The target was cytochrome c from Hyphomicrobiales, possibly a single domain of the protein. The binding site comprised two helical stretches and their adjoining loops, and the binder was an 81-residue minibinder. All structures and binding outcomes were predictions from modelled interfaces, not measurements.

Target sequence: MSLLLAAGLVSASSASAQTQKEEHEEQKVTLRAIMSHLGAEYLRLTNALLIDDFKALQESAKAIEGHPLPDEIIAAIKDKLGKSFHGFERVDEESHRAAADLARRAAAKDIVGAAKAFGSLAQGCVSCHKQFRATLRPLSD

Starting binder sequence: SLEELKEEIREIVKAIQAVTKKSDPDDPNTIQLRDAAAYLQFYLKMLEKNPSAEAKLKPSIKFAIEQAKSTIAILEAKLNQ

Predicted complex (target, then binder):
Amino acid sequence: MSLLLAAGLVSASSASAQTQKEEHEEQKVTLRAIMSHLGAEYLRLTNALLIDDFKALQESAKAIEGHPLPDEIIAAIKDKLGKSFHGFERVDEESHRAAADLARRAAAKDIVGAAKAFGSLAQGCVSCHKQFRATLRPLSD
Amino acid sequence: SLEELKEEIREIVKAIQAVTKKSDPDDPNTIQLRDAAAYLQFYLKMLEKNPSAEAKLKPSIKFAIEQAKSTIAILEAKLNQ
């Protein structure tokens, strides 16, 4: 937690030219990349729900519930939102609970309960985007 | 196995880099593949740091790999036009 972590960044002070390949010095996952992956899981979830594929439904619900988020992305979100971070956490927790419920319903082969949990999950995603997307957009780059 | 999964990630990231290097950088498919490579590499680092996470992450990783393969095929078809 010290200034020593910042010293590592100073040593990478090269000019501008060489960025065409794999981002040789820093390979940073962006918020856009994370949300794009969650979007793909959401499409899989939706299809699984429509065709009663309970295995895929459970897998995609668990993937959404437990998706990893890099610590630097969490820190950047907290920094950008300030006091509003508490509201972000609350909506995020509600969305994770809906995903967990959906996974339980899939395991129980309860398609009607899964559909209700899917609706709750969708509402959580939309709520987060309506409240925070504009503020967090700079982190998508 | 864990090592097989990690190797699948490395192979798909290499394939992504190969096709995106030849592709229009503004094509939505190119952008999508670059994003996919970034988070697949993040998953690889997670597996390296925490091998016990394999069972939890494997279905998502396999799905992401299949999505990347589909998008690679789209870009390859454009390059062969």
């Amino acid at each position: 937690m010290s200034l020593l972590l910042a010293a590592g960044l100073v040593s990478a002070s090269s000019a501008s030219a060489q960025t065409q390949k794999e981002e040789h010095e820093e390979q940073k996952v962006t918020l856009r990349a994370i949300m794009s992956h969650l979007g793909a899981e959401y499409l899989r979830l939706t299809n699984a729900l429509l065709i009663d594929d309970f295995k895929a439904l459970q897998e995609s619900a668990k993937a959404i519930e437990g998706h990893p988020l890099p610590d630097e992305i969490i820190a950047a979100i907290k920094d950008k939102l300030g006091k509003s971070f508490h509201g972000f956490e609350r909506v995020d927790e509600e969305s994770h609970r809906a995903a967990a419920d959906l996974a339980r319903r899939a395991a129980a082969k309860d398609i009607v309960g899964a559909a209700k949990a899917f609706g709750s999950l969708a509402q959580g995603c939309v709520s987060c985007h309506k409240q925070f997307r504009a503020t967090l957009r700079p982190l998508s780059d | 196995s864990l090592e097989e999964l990690k190797e699948e990630i490395r192979e798909i990231v290499k394939a992504i880099q190969a096709v995106t290097k030849k592709s229009d950088p503004d094509d939505p498919n190119t952008i999508q593949l670059r994003d996919a490579a970034a988070y697949l590499q993040f998953y690889l680092k997670m597996l390296e740091k925490n091998p016990s996470a394999e069972a939890k992450l494997k279905p998502s990783i396999k799905f992401a790999i299949e999505q990347a393969k589909s998008t690679i095929a789209i870009l390859e078809a454009k390059l062969n036009q």

Each design was made from the baseline, the best binder up to that point, and compared with it. Mutations always refer to the binder.

## Design 1

E8G, Y43L and M46E were introduced together. E8 had no stable target contact, Y43 hydrogen-bonded to target H37, and both Y43 and M46 rested against target P68. The complex was predicted to be tighter, and this became the baseline. L43 kept only the P68 contact, E46 grazed it, and G8 made none. Binder F42 gained target V29 and L69, and binder L57 reached P68, so closer nonpolar packing may have outweighed the lost hydrogen bond.

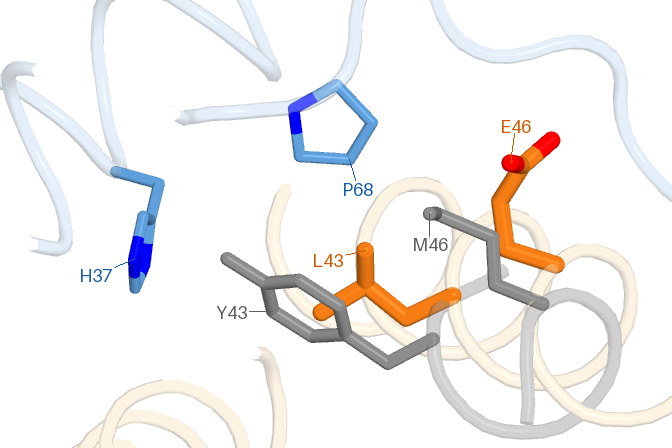
Y43L and M46E beside target H37 and P68, with old side chains gray, new ones orange and target residues blue. In every panel, a dashed line is a polar contact in that particular model; only those that persist from model to model count as bonds in the text.

## Design 2

This design combined I31V, A38V, L43I and F63W. I31 had no regular partner, A38 touched target V29, L43 target P68, and F63 target A40, E41 and R44. Modelled binding weakened, and the baseline stood. V38 added target Q27 and A33, and W63 hydrogen-bonded to the A40 backbone. However, the binder shifted and its F42 lost target L69, possibly to accommodate the larger side chains.

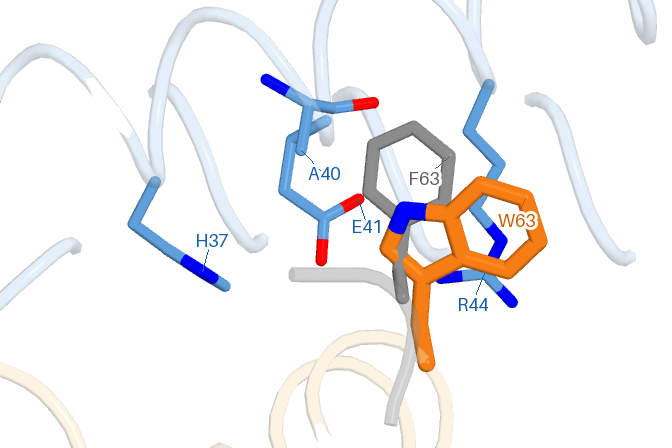
F63W with target H37, A40, E41 and R44.

## Design 3

R34E, K45L and F63Y replaced residues that, respectively, grazed target Q27, formed a salt bridge with target E26, and lay against target A40, E41 and R44. Predicted binding moved downward, and the mutations were dropped. Y63 added a hydrogen bond to the A40 backbone, but L45 could not maintain the salt bridge, one plausible cost.

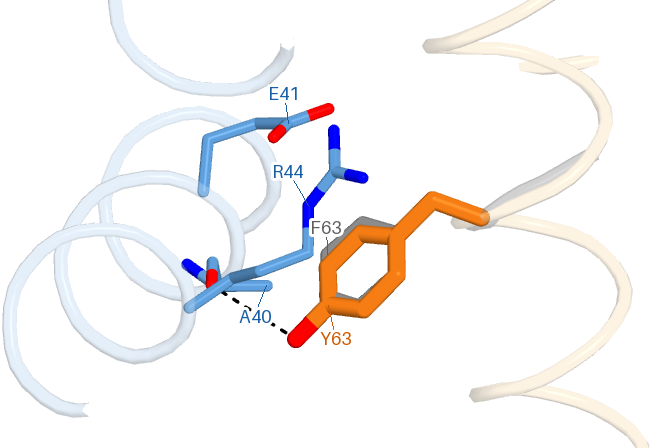
F63Y near target A40, E41 and R44, with the old binder laid onto the new pose.

## Design 4

S60N and F63H altered two helix 3 residues: S60 hydrogen-bonded to target E41, and F63 covered target A40, E41 and R44. Computed binding was superior, and both were kept. In a shifted pose, N60 hydrogen-bonded to target H37 and the target A63 backbone, while H63 took over the bond to E41. Binder E66 gained a salt bridge with R44, and binder Y39 a hydrogen bond to H37. The pair probably suited this polar, charged surface better, although their contributions were not separated.

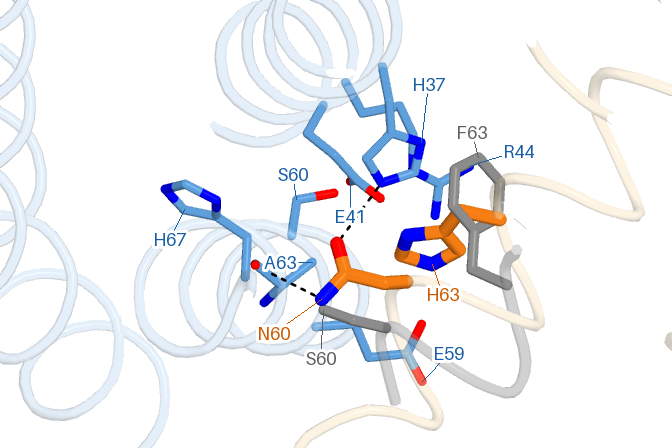
F63H and S60N among target H37, E41, R44, E59, S60, A63 and H67.

## Design 5

F42L replaced a ring that contacted target V29, P68, L69 and P70. The predicted result was a loss, so F42 stayed. Leucine kept three partners but missed L69, suggesting that this nonpolar loop surface needed the broader aromatic side chain.

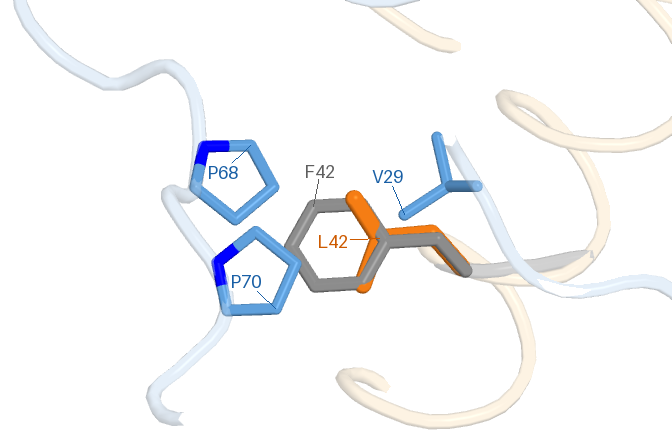
F42L against target V29, P68 and P70, with the old binder superposed on the new pose.

## Design 6

Q67N shortened a side chain that only brushed target A40. The modelled complex was tighter, and N67 was carried forward. With one methylene fewer, the amide hydrogen-bonded to target R44, the likely source of the gain.

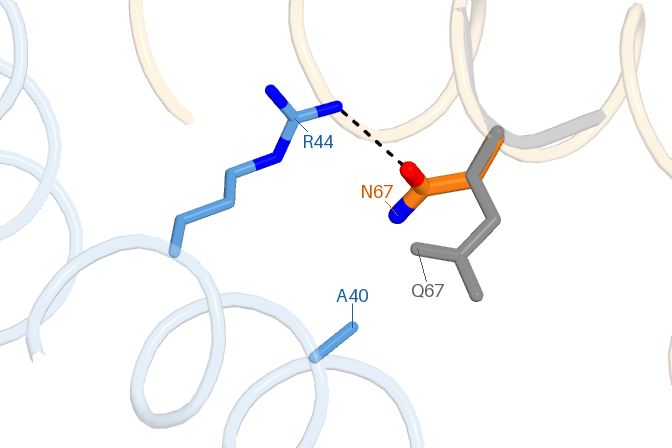
Q67N with target A40 and R44, the old binder overlaid on the new pose.

## Design 7

Q17R, D35L and A37Y were tested together. Q17 touched target E22, D35 formed a salt bridge with target R32 and touched target A33, and A37 had no lasting contact. Predicted binding was essentially unchanged, and the baseline was retained. R17 lost E22, L35 lay against R32 and A33 without the charge pair, and Y37 reached target Q27. Gains and losses may have cancelled.

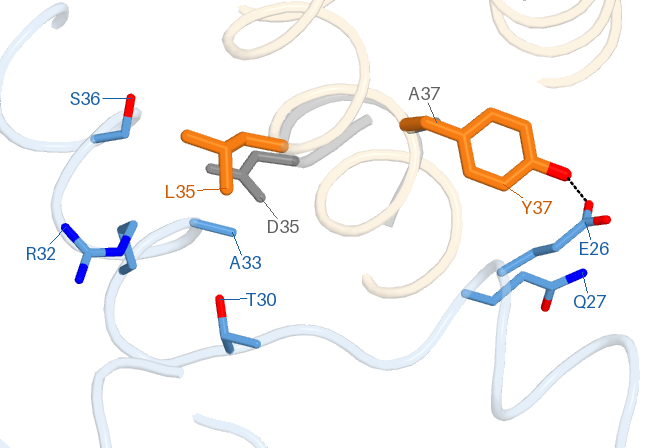
D35L and A37Y near target E26, Q27, T30, R32, A33 and S36.

## Design 8

D35L was combined with N60S and A64L. D35 paired with target R32, N60 both bonded to and packed against target H37 and A63, and A64 skimmed H37. Modelled binding fell sharply, and the design was discarded. L35 lacked the salt bridge, S60 kept the hydrogen bonds without the packing, and L64 pressed on H37. Since D35L had appeared in the neutral design 7, the changes around H37 were the likelier cause.

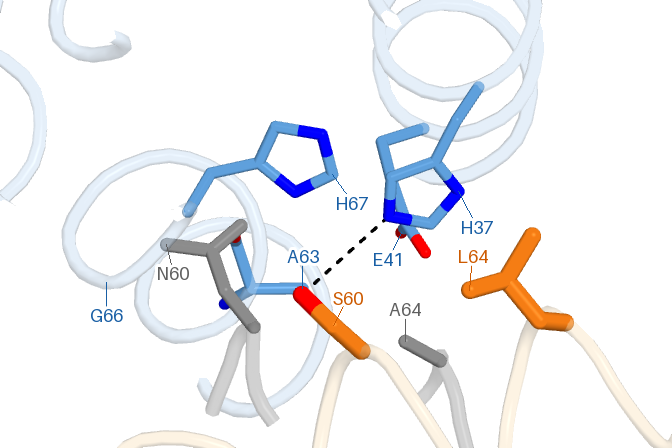
N60S and A64L with target H37, E41, A63, G66 and H67.

## Design 9

D35E, Y39L, Q41D and L43R all lay in helix 2. D35 paired with target R32, Y39 hydrogen-bonded to target H37 and H67, Q41 grazed target Q27, and L43 touched target P68. Predicted binding was far inferior, and none was kept. E35 preserved the salt bridge, but L39 could not form side-chain hydrogen bonds and D41 lost contact. R43 bonded to the P68 backbone, while binder F42 lost target P68 and L69. Disrupted loop packing probably contributed.

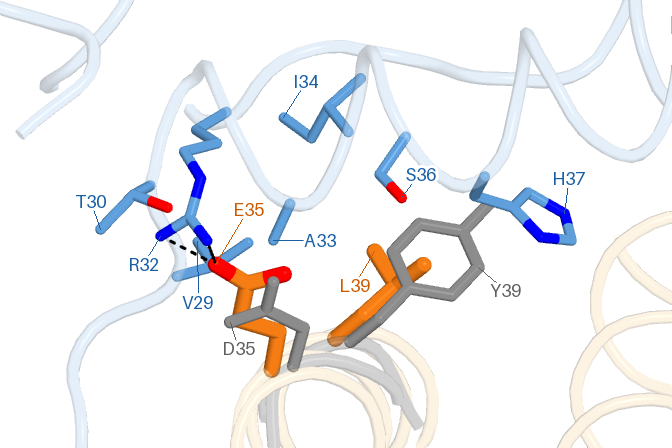
Y39L and D35E with target V29, T30, R32, A33, I34, S36 and H37.

## Design 10

This design carried Q17R, A38Y, N60T and H63Y. Q17 touched target E22 and A38 target Q27 and V29, while N60 hydrogen-bonded to target H37 and A63, and H63 to target E41. The prediction was a large loss, leaving the baseline in place. The binder could not be placed reliably, so no contact or single mutation could be blamed.

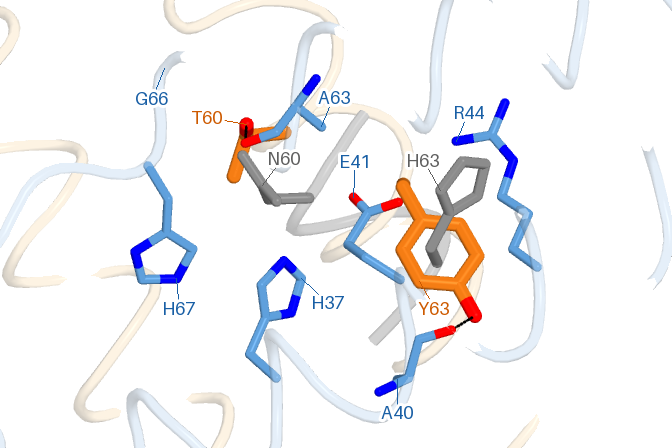
H63Y and N60T with target H37, A40, E41, R44, A63, G66 and H67.

## Design 11

A64I enlarged a residue that made only marginal contact with target H37. The complex was predicted to be looser, and A64 remained. I64 packed against H37, and binder Y39 exchanged its hydrogen bonds to target H37 and H67 for one to the target P68 backbone. As possibly in design 8, added bulk seemed to disturb the surroundings of H37.

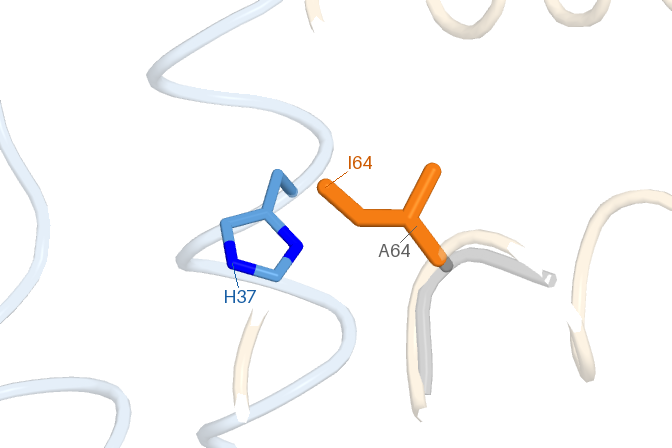
A64I beside target H37.

## Design 12

I31Y, F42L, N60H and N67Q were combined. I31 brushed target R32, F42 covered target V29 and P68 to P70, N60 bonded to target H37 and A63, and N67 to target R44. Modelled binding was much weaker, and the design was set aside. The binder adopted a different pose, with L42 on target T30 and I34 and H60 lacking both hydrogen bonds, although Q67 still bonded to R44. Changing two anchors at once may have dislodged it.

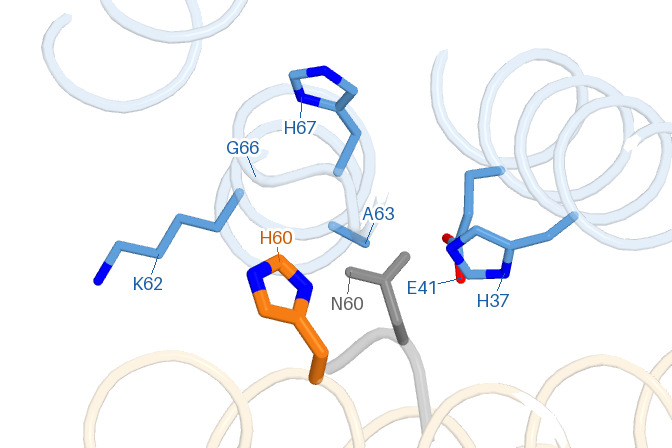
N60H with target H37, E41, K62, A63, G66 and H67.

## Design 13

Q17Y, D35I, Q41G and P59R replaced residues touching target E22, R32, Q27 and A63, respectively. Predicted binding dropped steeply, and the baseline held. Y17 and G41 made no stable contacts, I35 lost the salt bridge, and R59 brought a positive charge close to target K62. Repulsion, and a helix-destabilizing glycine, could both have contributed.

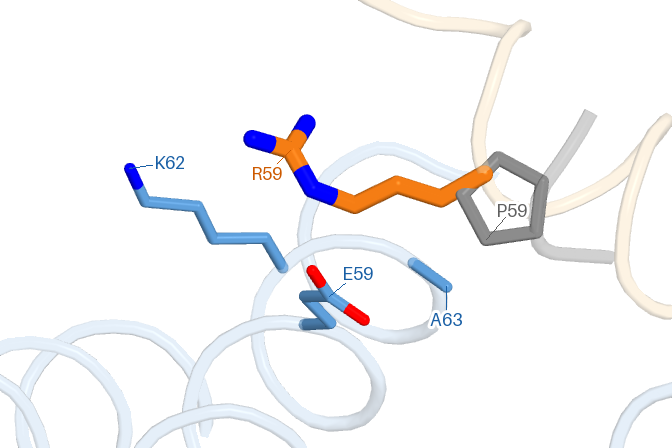
P59R near target E59, K62 and A63.

## Design 14

K21R, D24P, A55E and S70E were introduced. K21 formed a salt bridge with target E22, whereas the other three had no persistent contacts. Computed binding was superior, and all four entered the baseline. None of the new residues touched the target consistently, and binder Y39 lost its hydrogen bonds to target H37 and H67. The contacts did not explain the gain.

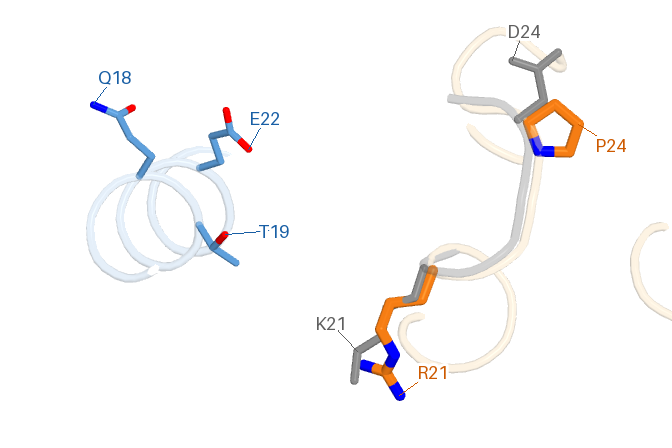
K21R and D24P with target Q18, T19 and E22.

## Design 15

N60Y replaced the amide that bonded to target H37 and the target A63 backbone. The predicted verdict was a large loss, and N60 was retained. Y60 spread across target A63 and G66 to P68, forming new backbone hydrogen bonds but abandoning H37, while binder F42 lost target L69. Asparagine's particular fit between H37 and A63 apparently mattered more than added surface.

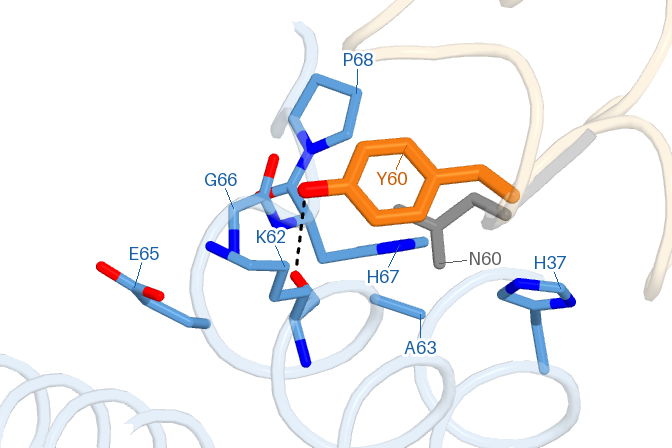
N60Y with target H37, K62, A63, E65, G66, H67 and P68.

## Design 16

Y39H changed a ring that now only packed against target I34 and H37. The modelled complex was tighter, and H39 joined the baseline. It kept both contacts and hydrogen-bonded to target H67, which binder N60 now also touched. The smaller polar ring probably fitted better beside the two target histidines.

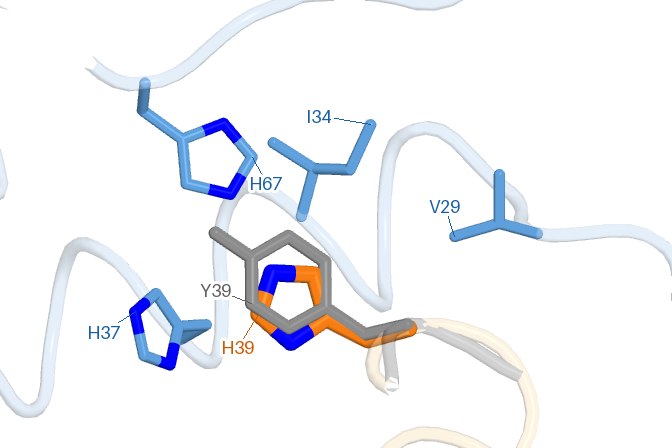
Y39H with target V29, I34, H37 and H67, the old binder laid onto the new pose.

## Design 17

I31E, P59A and A64L altered residues that grazed target R32, touched target A63 and skimmed target H37, respectively. Predicted binding weakened, and the mutations were dropped. E31 formed no salt bridge, and A59 kept the A63 contact. L64 lay against H37 while binder N60 lost its packing there, again consistent with crowding at position 64.

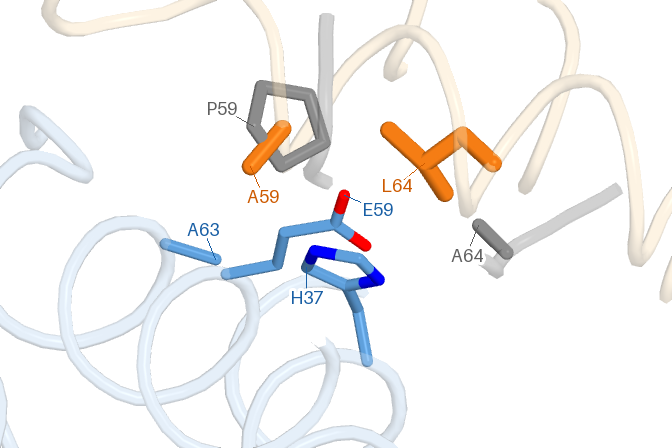
P59A and A64L with target H37, E59 and A63.

## Design 18

Q41L replaced a residue that lightly touched target E26 and Q27. Modelled binding fell greatly, and Q41 was kept. No reliable pose emerged, and the slight original contacts did not explain so large an effect.

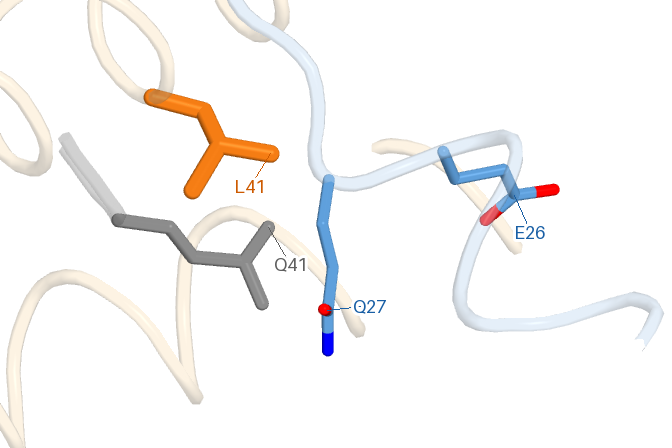
Q41L near target E26 and Q27, with the variant laid onto the earlier design's pose.

## Final binder and target preferences

Design 16 was the best overall, with a confidently modelled interface and far better predicted binding than the starting binder. It carried E8G, K21R, D24P, Y39H, Y43L, M46E, A55E, S60N, F63H, Q67N and S70E.

Final binder sequence: SLEELKEGIREIVKAIQAVTRKSPPDDPNTIQLRDAAAHLQFLLKELEKNPSAEEKLKPNIKHAIENAKETIAILEAKLNQ

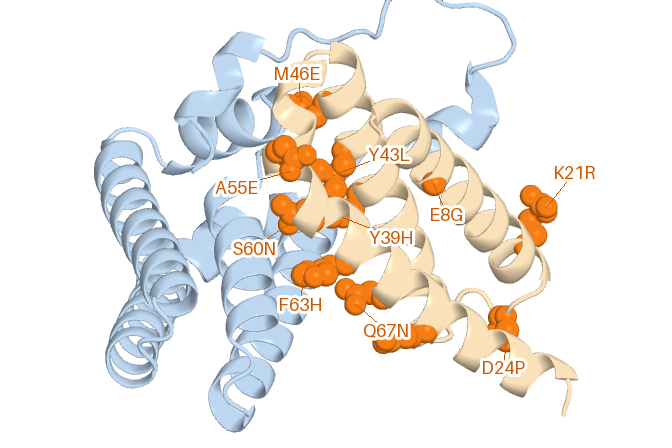
The final complex, with the target pale blue, the binder pale orange and side chains differing from the start as orange spheres.

The predictions favored nonpolar packing on the target loops and compact polar side chains along its helices. Binder F42, preferred over leucine, covered target V29 and P68 to P70, supported by binder A38, L43 and L57. Binder H39 and N60 hydrogen-bonded to target H67, H37 and the A63 backbone. Binder H63 bonded to target E41, and binder E66 and N67 engaged target R44. Binder D35 paired with target R32, although its necessity was not established.

The predictions disfavored larger residues at binder position 64 and replacement of binder N60 or Q41, each supported by a single-mutation design. Large aromatics at binder position 63 and positive charge near target K62 also appeared unfavorable, though only in combination with other mutations.